# Side-chain substitutions in a minibinder against a Carboxydocella protein

The target is a zinc- or iron-chelating domain-containing protein from Carboxydocella.

Target sequence: MKVEIFPAEIKGNQGYDLRILDPSATIADYLQAINEFIENGPSRRTRAPVRQCKGCDLCCYERIPLTYIDVLVLYRHLHGQYPAPAQLLSFLNSHAYIYVQGRAVDISLARDEQGACIFLDQTTGTCRVYQARPLVCQTYLCSPAGKNFTRLRNTIVNLGEDELVRQWLLATQACGAELYFHEGWQPRVRLSDWDPGPFAEKKDYGEVILSQFLERR

Starting minibinder: DDDDFDDEFIKFFGRRLRKFFPDVDDDIIEAFLEYVRDNEDLKDLFDDPRSFNKLQNIFLDFLEER

Backbone model:
């Protein structure tokens, strides 16, 4: 066991928190521990209408920030290979929502006109890409979460999204393209604002050490 | 120009905080952003688009105090 999820009281409510037991733990180990906890543990999903995560669409109506690895996992699941730069841009155009305000960028999973994730099968209420779900979908506990769980999850997502922005800009440059985004206000986005981070050169959550995301900046 | 830049990032950070904390009242998010803007030690976080993770952690501390 490399990552432990344990019961904790969160502002008077039963919830859960997390601790890293093995410094060699990866983000893949983190996701596996959470999945095992959700599927087989004593988890109470206090915010969900059903007991099981499979077949529940509660989080499909939330905004879903994307990491670069999330995009690679989704693309590989759908197309069997990693995207070339032009394929990455096309994929983001059709499957993500890119919001730019000045120098700042937000990239989340696309939603339909009813506000649901584009991968929600509205006939069955199930996710069409369940096995390739973005990190935030895999880590949505539907229960109160402790400080360590929340900070770690948020740090992974934020730094993973920063790498997605960096790759979007790199791909735009490689293609000689104009910057494409879905919504914007006075865009001043520039690659020099996005230095490589822990996700640089990584294509799989099994390549990224979890404890790198415990540091505060 | 600096004031316009700060207002721009405040709107952006507010949008992202609502994304991560959909159950938190907008009034609480707005109070937090004003706290950061008015705090001499924290206001520079609005100058860098990569500051969101640090801001988010401060927000978690802000929520615990309420």
């Amino acid at each position: 066991m490399k990552v432990e999820i344990f019961p904790a009281e969160i502002k008077g409510n039963q919830g859960y928190d997390l601790r890293i037991l093995d410094p060699s733990a990866t983000i893949a180990d983190y996701l596996q521990a959470i999945n095992e906890f959700i599927e087989n543990g004593p988890s109470r999903r206090t915010r969900a209408p059903v007991r099981q995560c499979k077949g529940c669409d509660l989080c499909c109506y939330e905004r879903i920030p994307l990491t670069y690895i999330d995009v690679l996992v989704l693309y590989r699941h759908l197309h069997g290979q990693y995207p070339a730069p032009a394929q990455l841009l096309s994929f983001l155009n059709s499957h993500a929502y890119i919001y730019v305000q000045g120098r700042a960028v937000d990239i989340s999973l696309a939603r339909d006109e009813q506000g649901a994730c584009i991968f929600l099968d509205q006939t069955t209420g199930t996710c069409r890409v369940y096995q390739a779900r973005p990190l935030v979908c895999q880590t949505y506990l539907c229960s109160p979460a402790g400080k360590n769980f929340t900070r770690l999850r948020n740090t992974i997502v934020n730094l993973g999204e920063d790498e997605l922005v960096r790759q979007w800009l790199l791909a735009t440059q490689a293609c000689g393209a104009e910057l494409y985004f879905h919504e914007g206000w006075q865009p001043r986005v520039r690659l020099s604002d996005w230095d490589p981070g822990p996700f640089a050169e990584k294509k799989d959550y099994g390549e990224v050490i979890l404890s790198q995301f415990l540091e505060r900046r | 120009d600096d004031d316009d830049f700060d207002d721009e990032f405040i709107k952006f950070f507010g949008r992202r905080l609502r994304k991560f904390f959909p159950d938190v009242d907008d009034d609480i998010i707005e109070a937090f952003l004003e706290y950061v803007r008015d705090n001499e030690d924290l206001k520079d976080l609005f100058d860098d688009p990569r500051s969101f993770n640090k801001l988010q952690n401060i927000f978690l501390d802000f929520l615990e105090e309420r």

All structures and effects on binding described here are computed predictions, not measurements.

## Round 1: p.Asp61His

Carrying p.Asp61His, the binder is predicted to bind less well than the starting design. Asp61, in binder helix 4, forms a salt bridge with target Arg151. Histidine makes no lasting contact, and the pose shifts, suggesting that the charge pair helps position the binder. The starting sequence remains the working design.

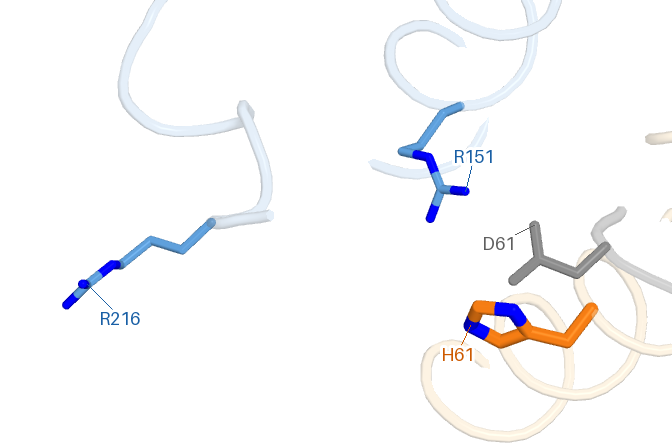
p.Asp61His near target Arg151 and Arg216, with the old side chain gray, the new one orange and target residues blue. These views use one predicted model apiece and draw its polar contacts as dashes; the text follows the consensus of the predictions, so the two can differ.

## Round 2: p.Lys54Glu

The substitution p.Lys54Glu is likely a wash. Lys54, in binder helix 4, has no steady partner on the target. Glutamate reaches target Arg217, but without a salt bridge or any evident benefit, and is not kept.

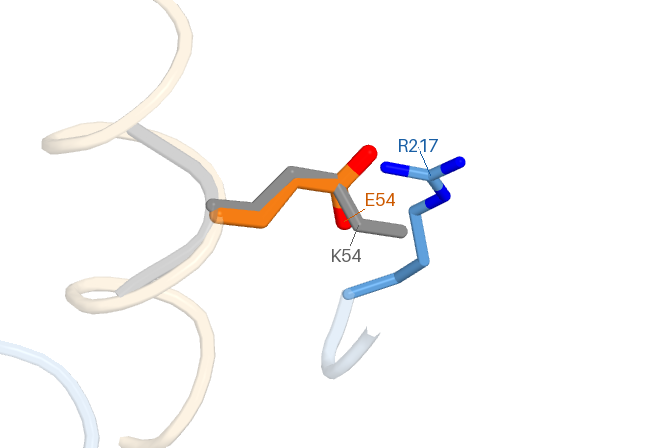
p.Lys54Glu beside target Arg217.

## Round 3: p.Arg15Met/p.Lys54Gln

Relative to the working design, p.Arg15Met/p.Lys54Gln seems to leave complex formation unaffected. Arg15, in binder helix 1, touches target Tyr99 and pairs with target Glu183, but lies near the like charge of target Arg63. Methionine removes both attraction and repulsion, which may cancel, and rests against target Tyr99 and Asp106. The binder's Gln54 finds no partner. Neither substitution is kept.

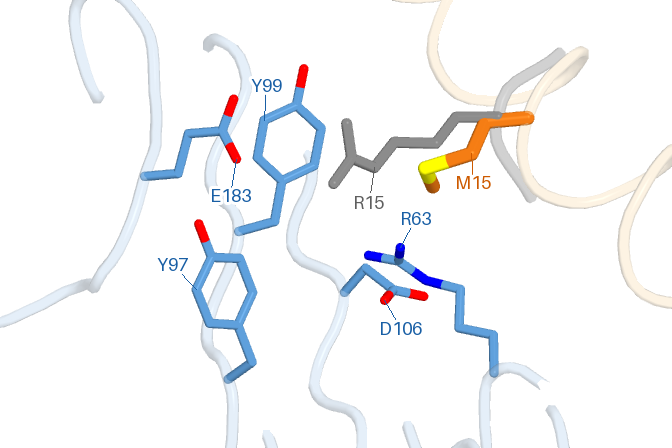
p.Arg15Met among target Arg63, Tyr99, Asp106 and Glu183.

## Round 4: p.Phe5Leu/p.Leu63Met

For p.Phe5Leu/p.Leu63Met, the prediction is a probable wash. In binder helix 1, leucine gives up the contacts of Phe5 with target Arg103 and Arg188. In helix 4, Leu63 only grazes target Lys11, whereas Met63 makes a backbone hydrogen bond to it. The changes may offset each other, or neither may matter much. The working design stands.

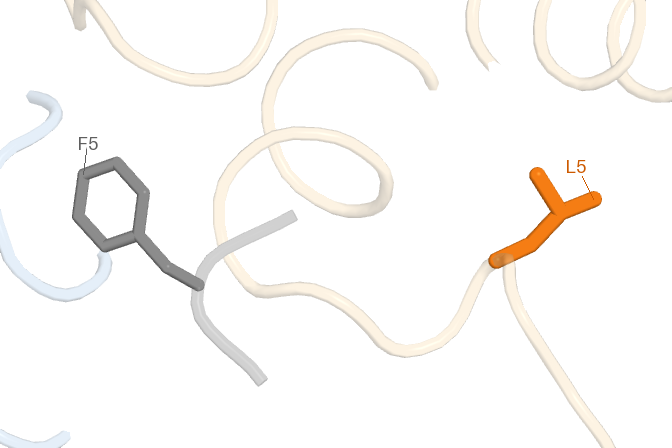
p.Phe5Leu with the old binder laid onto the new pose, and no target residue near enough to draw.

## Round 5: p.Arg15Tyr

The interaction made by the p.Arg15Tyr variant is predicted to gain strength over the working design. Tyrosine gives up the salt bridge to target Glu183 but lies against target Arg63, Tyr99 and Asp106. Methionine also removed the charge, without a gain in round 3, so the likely advantage is an aromatic ring that turns the repelling target arginine into a packing partner. This variant becomes the working design.

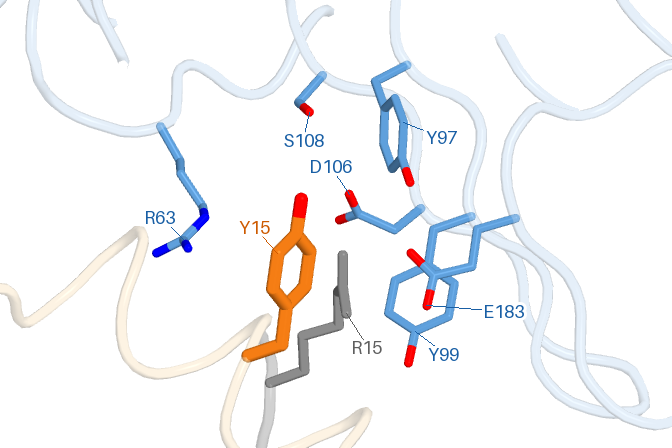
p.Arg15Tyr among target Arg63, Tyr99, Asp106 and Glu183.

## Round 6: p.Asp47Ser

With p.Asp47Ser, the binder is expected to be unchanged in binding. Serine at this binder loop position preserves the backbone hydrogen bond to target Arg103 and loses the salt bridge to target Arg188, which therefore appears dispensable. Asp47 stays.

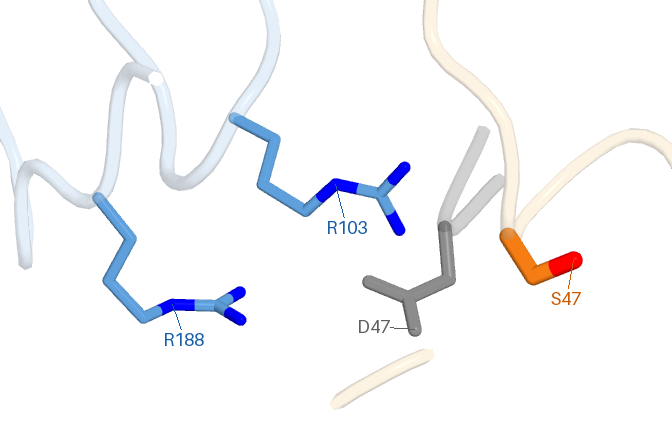
p.Asp47Ser near target Arg103 and Arg188.

## Round 7: p.Asp61Gln

The substitution p.Asp61Gln is likely a large setback. Neutral glutamine merely brushes target Arg151, and binder helix 1 loses contacts with target Arg63, Pro65 and Asp106, although it gains others. Histidine and glutamine both break the salt bridge and both fare worse, which points to a need for negative charge. Asp61 is retained.

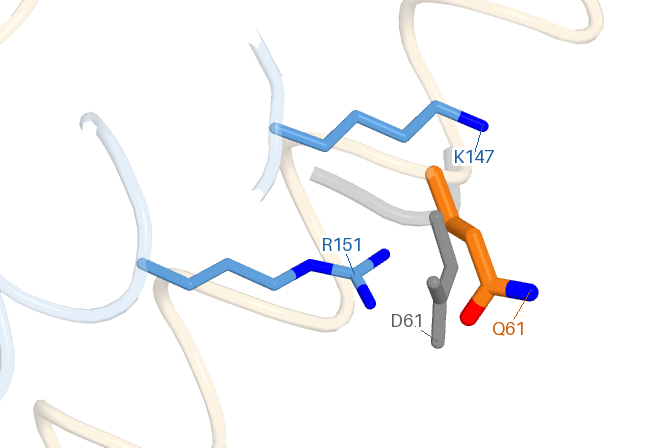
p.Asp61Gln near target Lys147 and Arg151.

## Round 8: p.Glu40Pro

Compared with the working design, p.Glu40Pro seems to favor complex formation. Neither side chain at this position in binder helix 3 has a steady target contact, so the effect is presumably indirect, perhaps through proline constraining the backbone. Elsewhere, the binder's Lys19 gains a salt bridge to target Glu161, while its Asp4 and Phe20 meet target Trp185 and Asn158, respectively. Pro40 is carried forward.

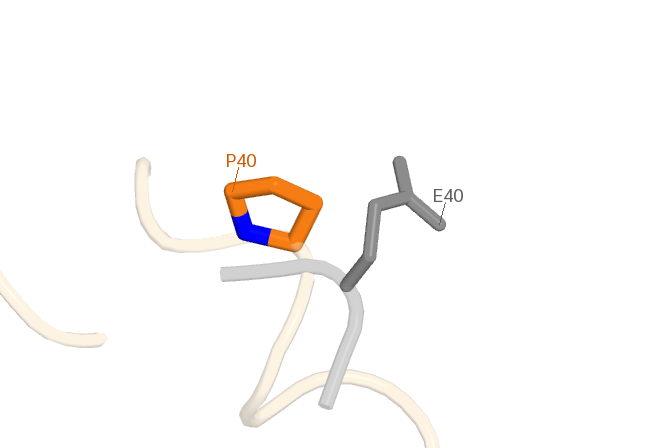
p.Glu40Pro, with no target residue near enough to draw.

## Round 9: p.Asp4Glu

The modelled effect of p.Asp4Glu is a probable wash. Either acid at this position in binder helix 1 leans on target Trp185, so the extra methylene apparently adds little. Asp4 stays.

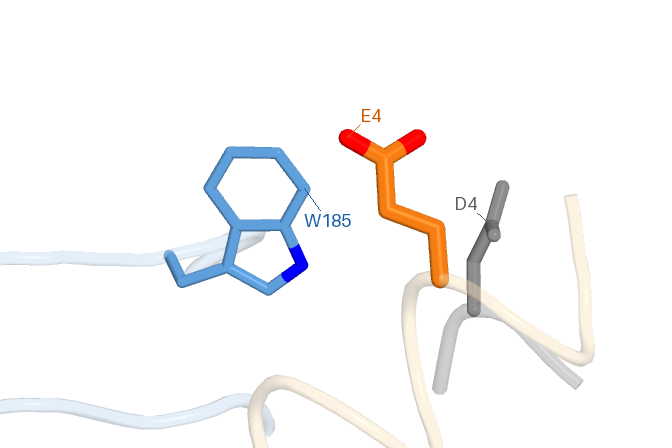
p.Asp4Glu beside target Trp185.

## Round 10: p.Pro49Tyr

The interaction made by the p.Pro49Tyr variant is predicted to lose much strength against the working design. Pro49, in a binder loop, nestles against target Arg103, Asp193 and Trp194. Tyrosine keeps the tryptophan contact and hydrogen-bonds to the backbone of target Asp193, but loses the arginine. Binder helix 1 also loses contacts with target Trp185. The site probably suits a compact, rigid residue, and Pro49 is retained.

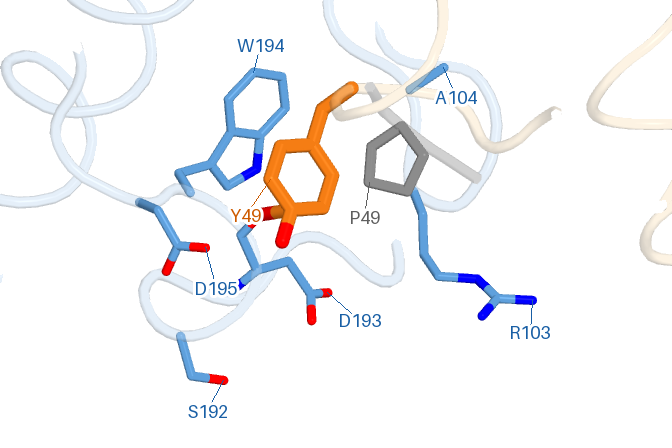
p.Pro49Tyr among target Arg103, Asp193 and Trp194.

## Round 11: p.Asn53Gln/p.Gln56Ile

Carrying p.Asn53Gln/p.Gln56Ile, the binder is predicted to bind about as well as the working design. In helix 4, Asn53 hydrogen-bonds to target Thr155 and Asn158, whereas Gln53 keeps only the latter. Ile56 loses the contacts of Gln56 with target Asn154 and Asn158. The contacts do not readily explain why these losses are tolerated. The pair is not adopted.

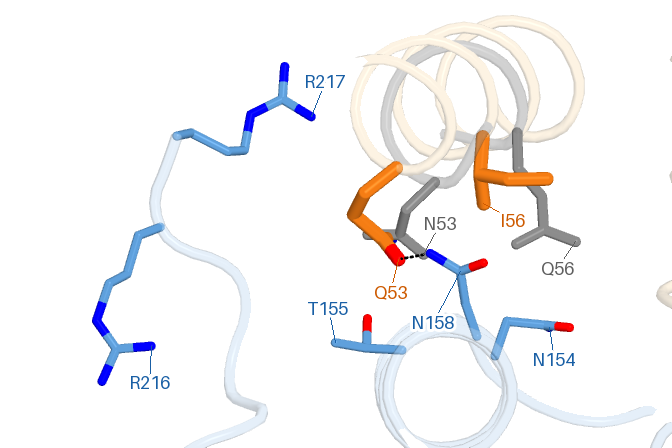
p.Asn53Gln/p.Gln56Ile near target Asn154, Thr155 and Asn158.

## Round 12: p.Asp23Tyr

The substitution p.Asp23Tyr is likely neutral. Asp23, in a binder loop, makes a salt bridge with target Arg47 and a hydrogen bond with target Tyr140. Tyrosine lies against the same residues, apparently trading polar bonds for packing of similar value. Asp23 stays.

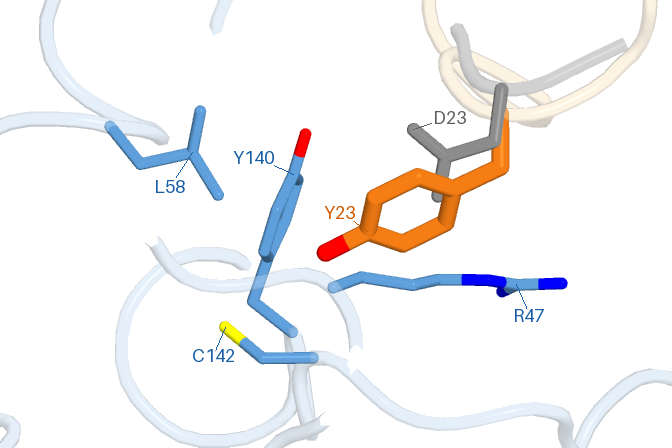
p.Asp23Tyr near target Arg47 and Tyr140.

## Round 13: p.Arg50Gln/p.Gln56Ile

Relative to the working design, p.Arg50Gln/p.Gln56Ile seems to disfavor complex formation. The binder's loop residue Arg50 bonds to the backbone of target Asp193 and pairs with target Asp195, while glutamine only skims this acidic patch. The binder's Ile56 touches target Asn154 but cannot hydrogen-bond to target Asn158. Either loss could contribute, and both substitutions are dropped.

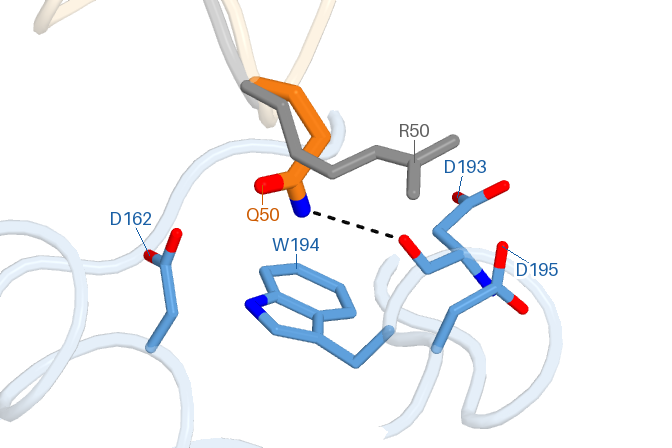
p.Arg50Gln near target Asp193, Trp194 and Asp195.

## Round 14: p.Leu60Ile/p.Glu64Asp

For p.Leu60Ile/p.Glu64Asp, the prediction is a probable improvement. In binder helix 4, Ile60 keeps leucine's contacts with target Thr150 and Arg151 and adds Lys147 and Asn154. Asp64 forms a salt bridge with target Lys147, which Glu64 only touched. The binder's Asn53 and Gln56 also gain hydrogen bonds to target Asn154. The helix appears better seated, though neither substitution can be credited alone. Both enter the working design.

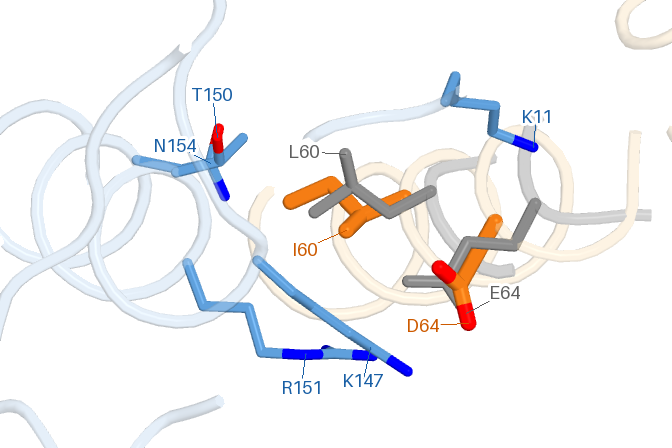
p.Leu60Ile/p.Glu64Asp among target Lys147, Thr150, Arg151 and Asn154.

## Round 15: p.Asn53Gln

The interaction made by the p.Asn53Gln variant is predicted to lose strength against the working design. The binder's Asn53 now hydrogen-bonds to target Asn154, Thr155, Asn158 and the backbone of Arg216. The longer glutamine loses this network and simply touches target Asn158. Its tolerance in round 11, alongside p.Gln56Ile, may reflect the sparser network at that stage. Asn53 is retained.

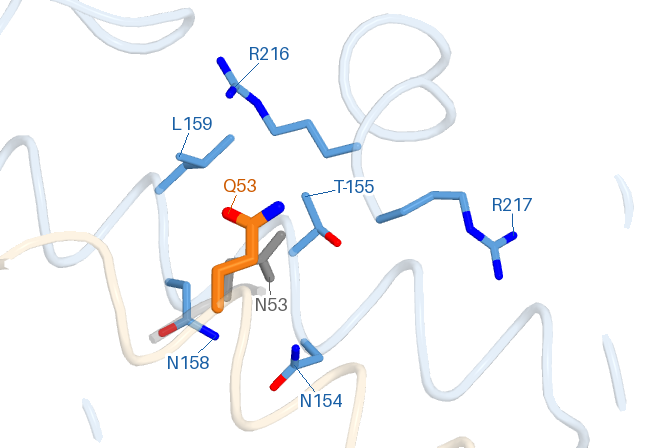
p.Asn53Gln among target Asn154, Thr155, Asn158 and Arg216.

## Round 16: p.Arg50Gln

With p.Arg50Gln, the binder is expected to be unchanged in binding. By now its Arg50 has only glancing contact with target Asp193 and Asp195, so an equally loose glutamine probably sacrifices little. Because the background has changed, this does not settle which substitution caused the setback in round 13. Arg50 stays.

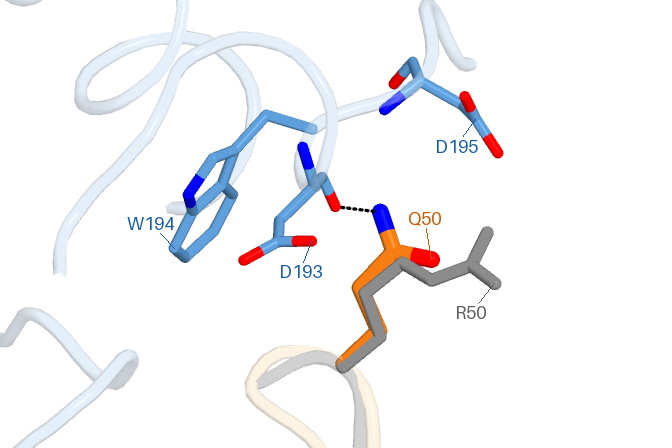
p.Arg50Gln near target Asp193, Trp194 and Asp195.

## The final design

The best design carries p.Arg15Tyr/p.Glu40Pro/p.Leu60Ile/p.Glu64Asp. It is predicted to bind far better than the starting design, with a confidently modelled interface.

Final sequence: DDDDFDDEFIKFFGYRLRKFFPDVDDDIIEAFLEYVRDNPDLKDLFDDPRSFNKLQNIFIDFLDER

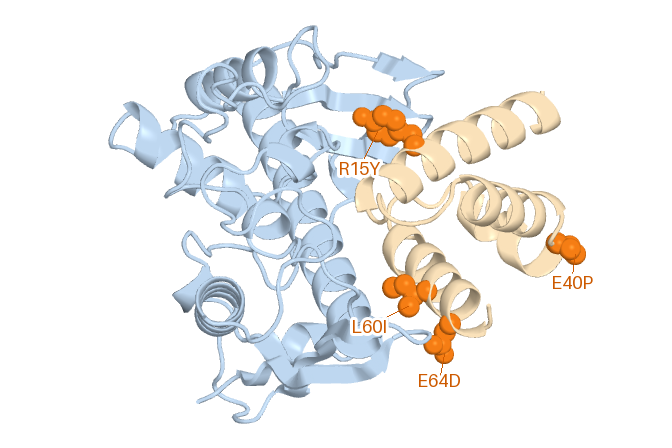
The final complex, with the target pale blue, the binder pale orange and side chains that differ from the start as orange spheres.

## What the target wants from a binder

Along binder helix 4, the predictions favor acids facing target Lys147 and Arg151, above all Asp61. They also favor Ile60 together with Asp64, and the short amide of Asn53 beside target Asn154, Thr155 and Asn158.

In binder helix 1, they favor tyrosine over arginine at position 15, against target Arg63 and Tyr99. The binder's Phe12 and Phe20 supply further packing, and its Arg16 and Lys19 pair with target Asp106 and Glu161, although these positions are untested. Proline is favored at binder position 49, against target Trp194, and at position 40, away from the interface.

The changes to avoid, according to the predictions, are neutralizing binder Asp61, putting a bulky ring in place of Pro49, and lengthening Asn53 once its hydrogen-bond network has formed.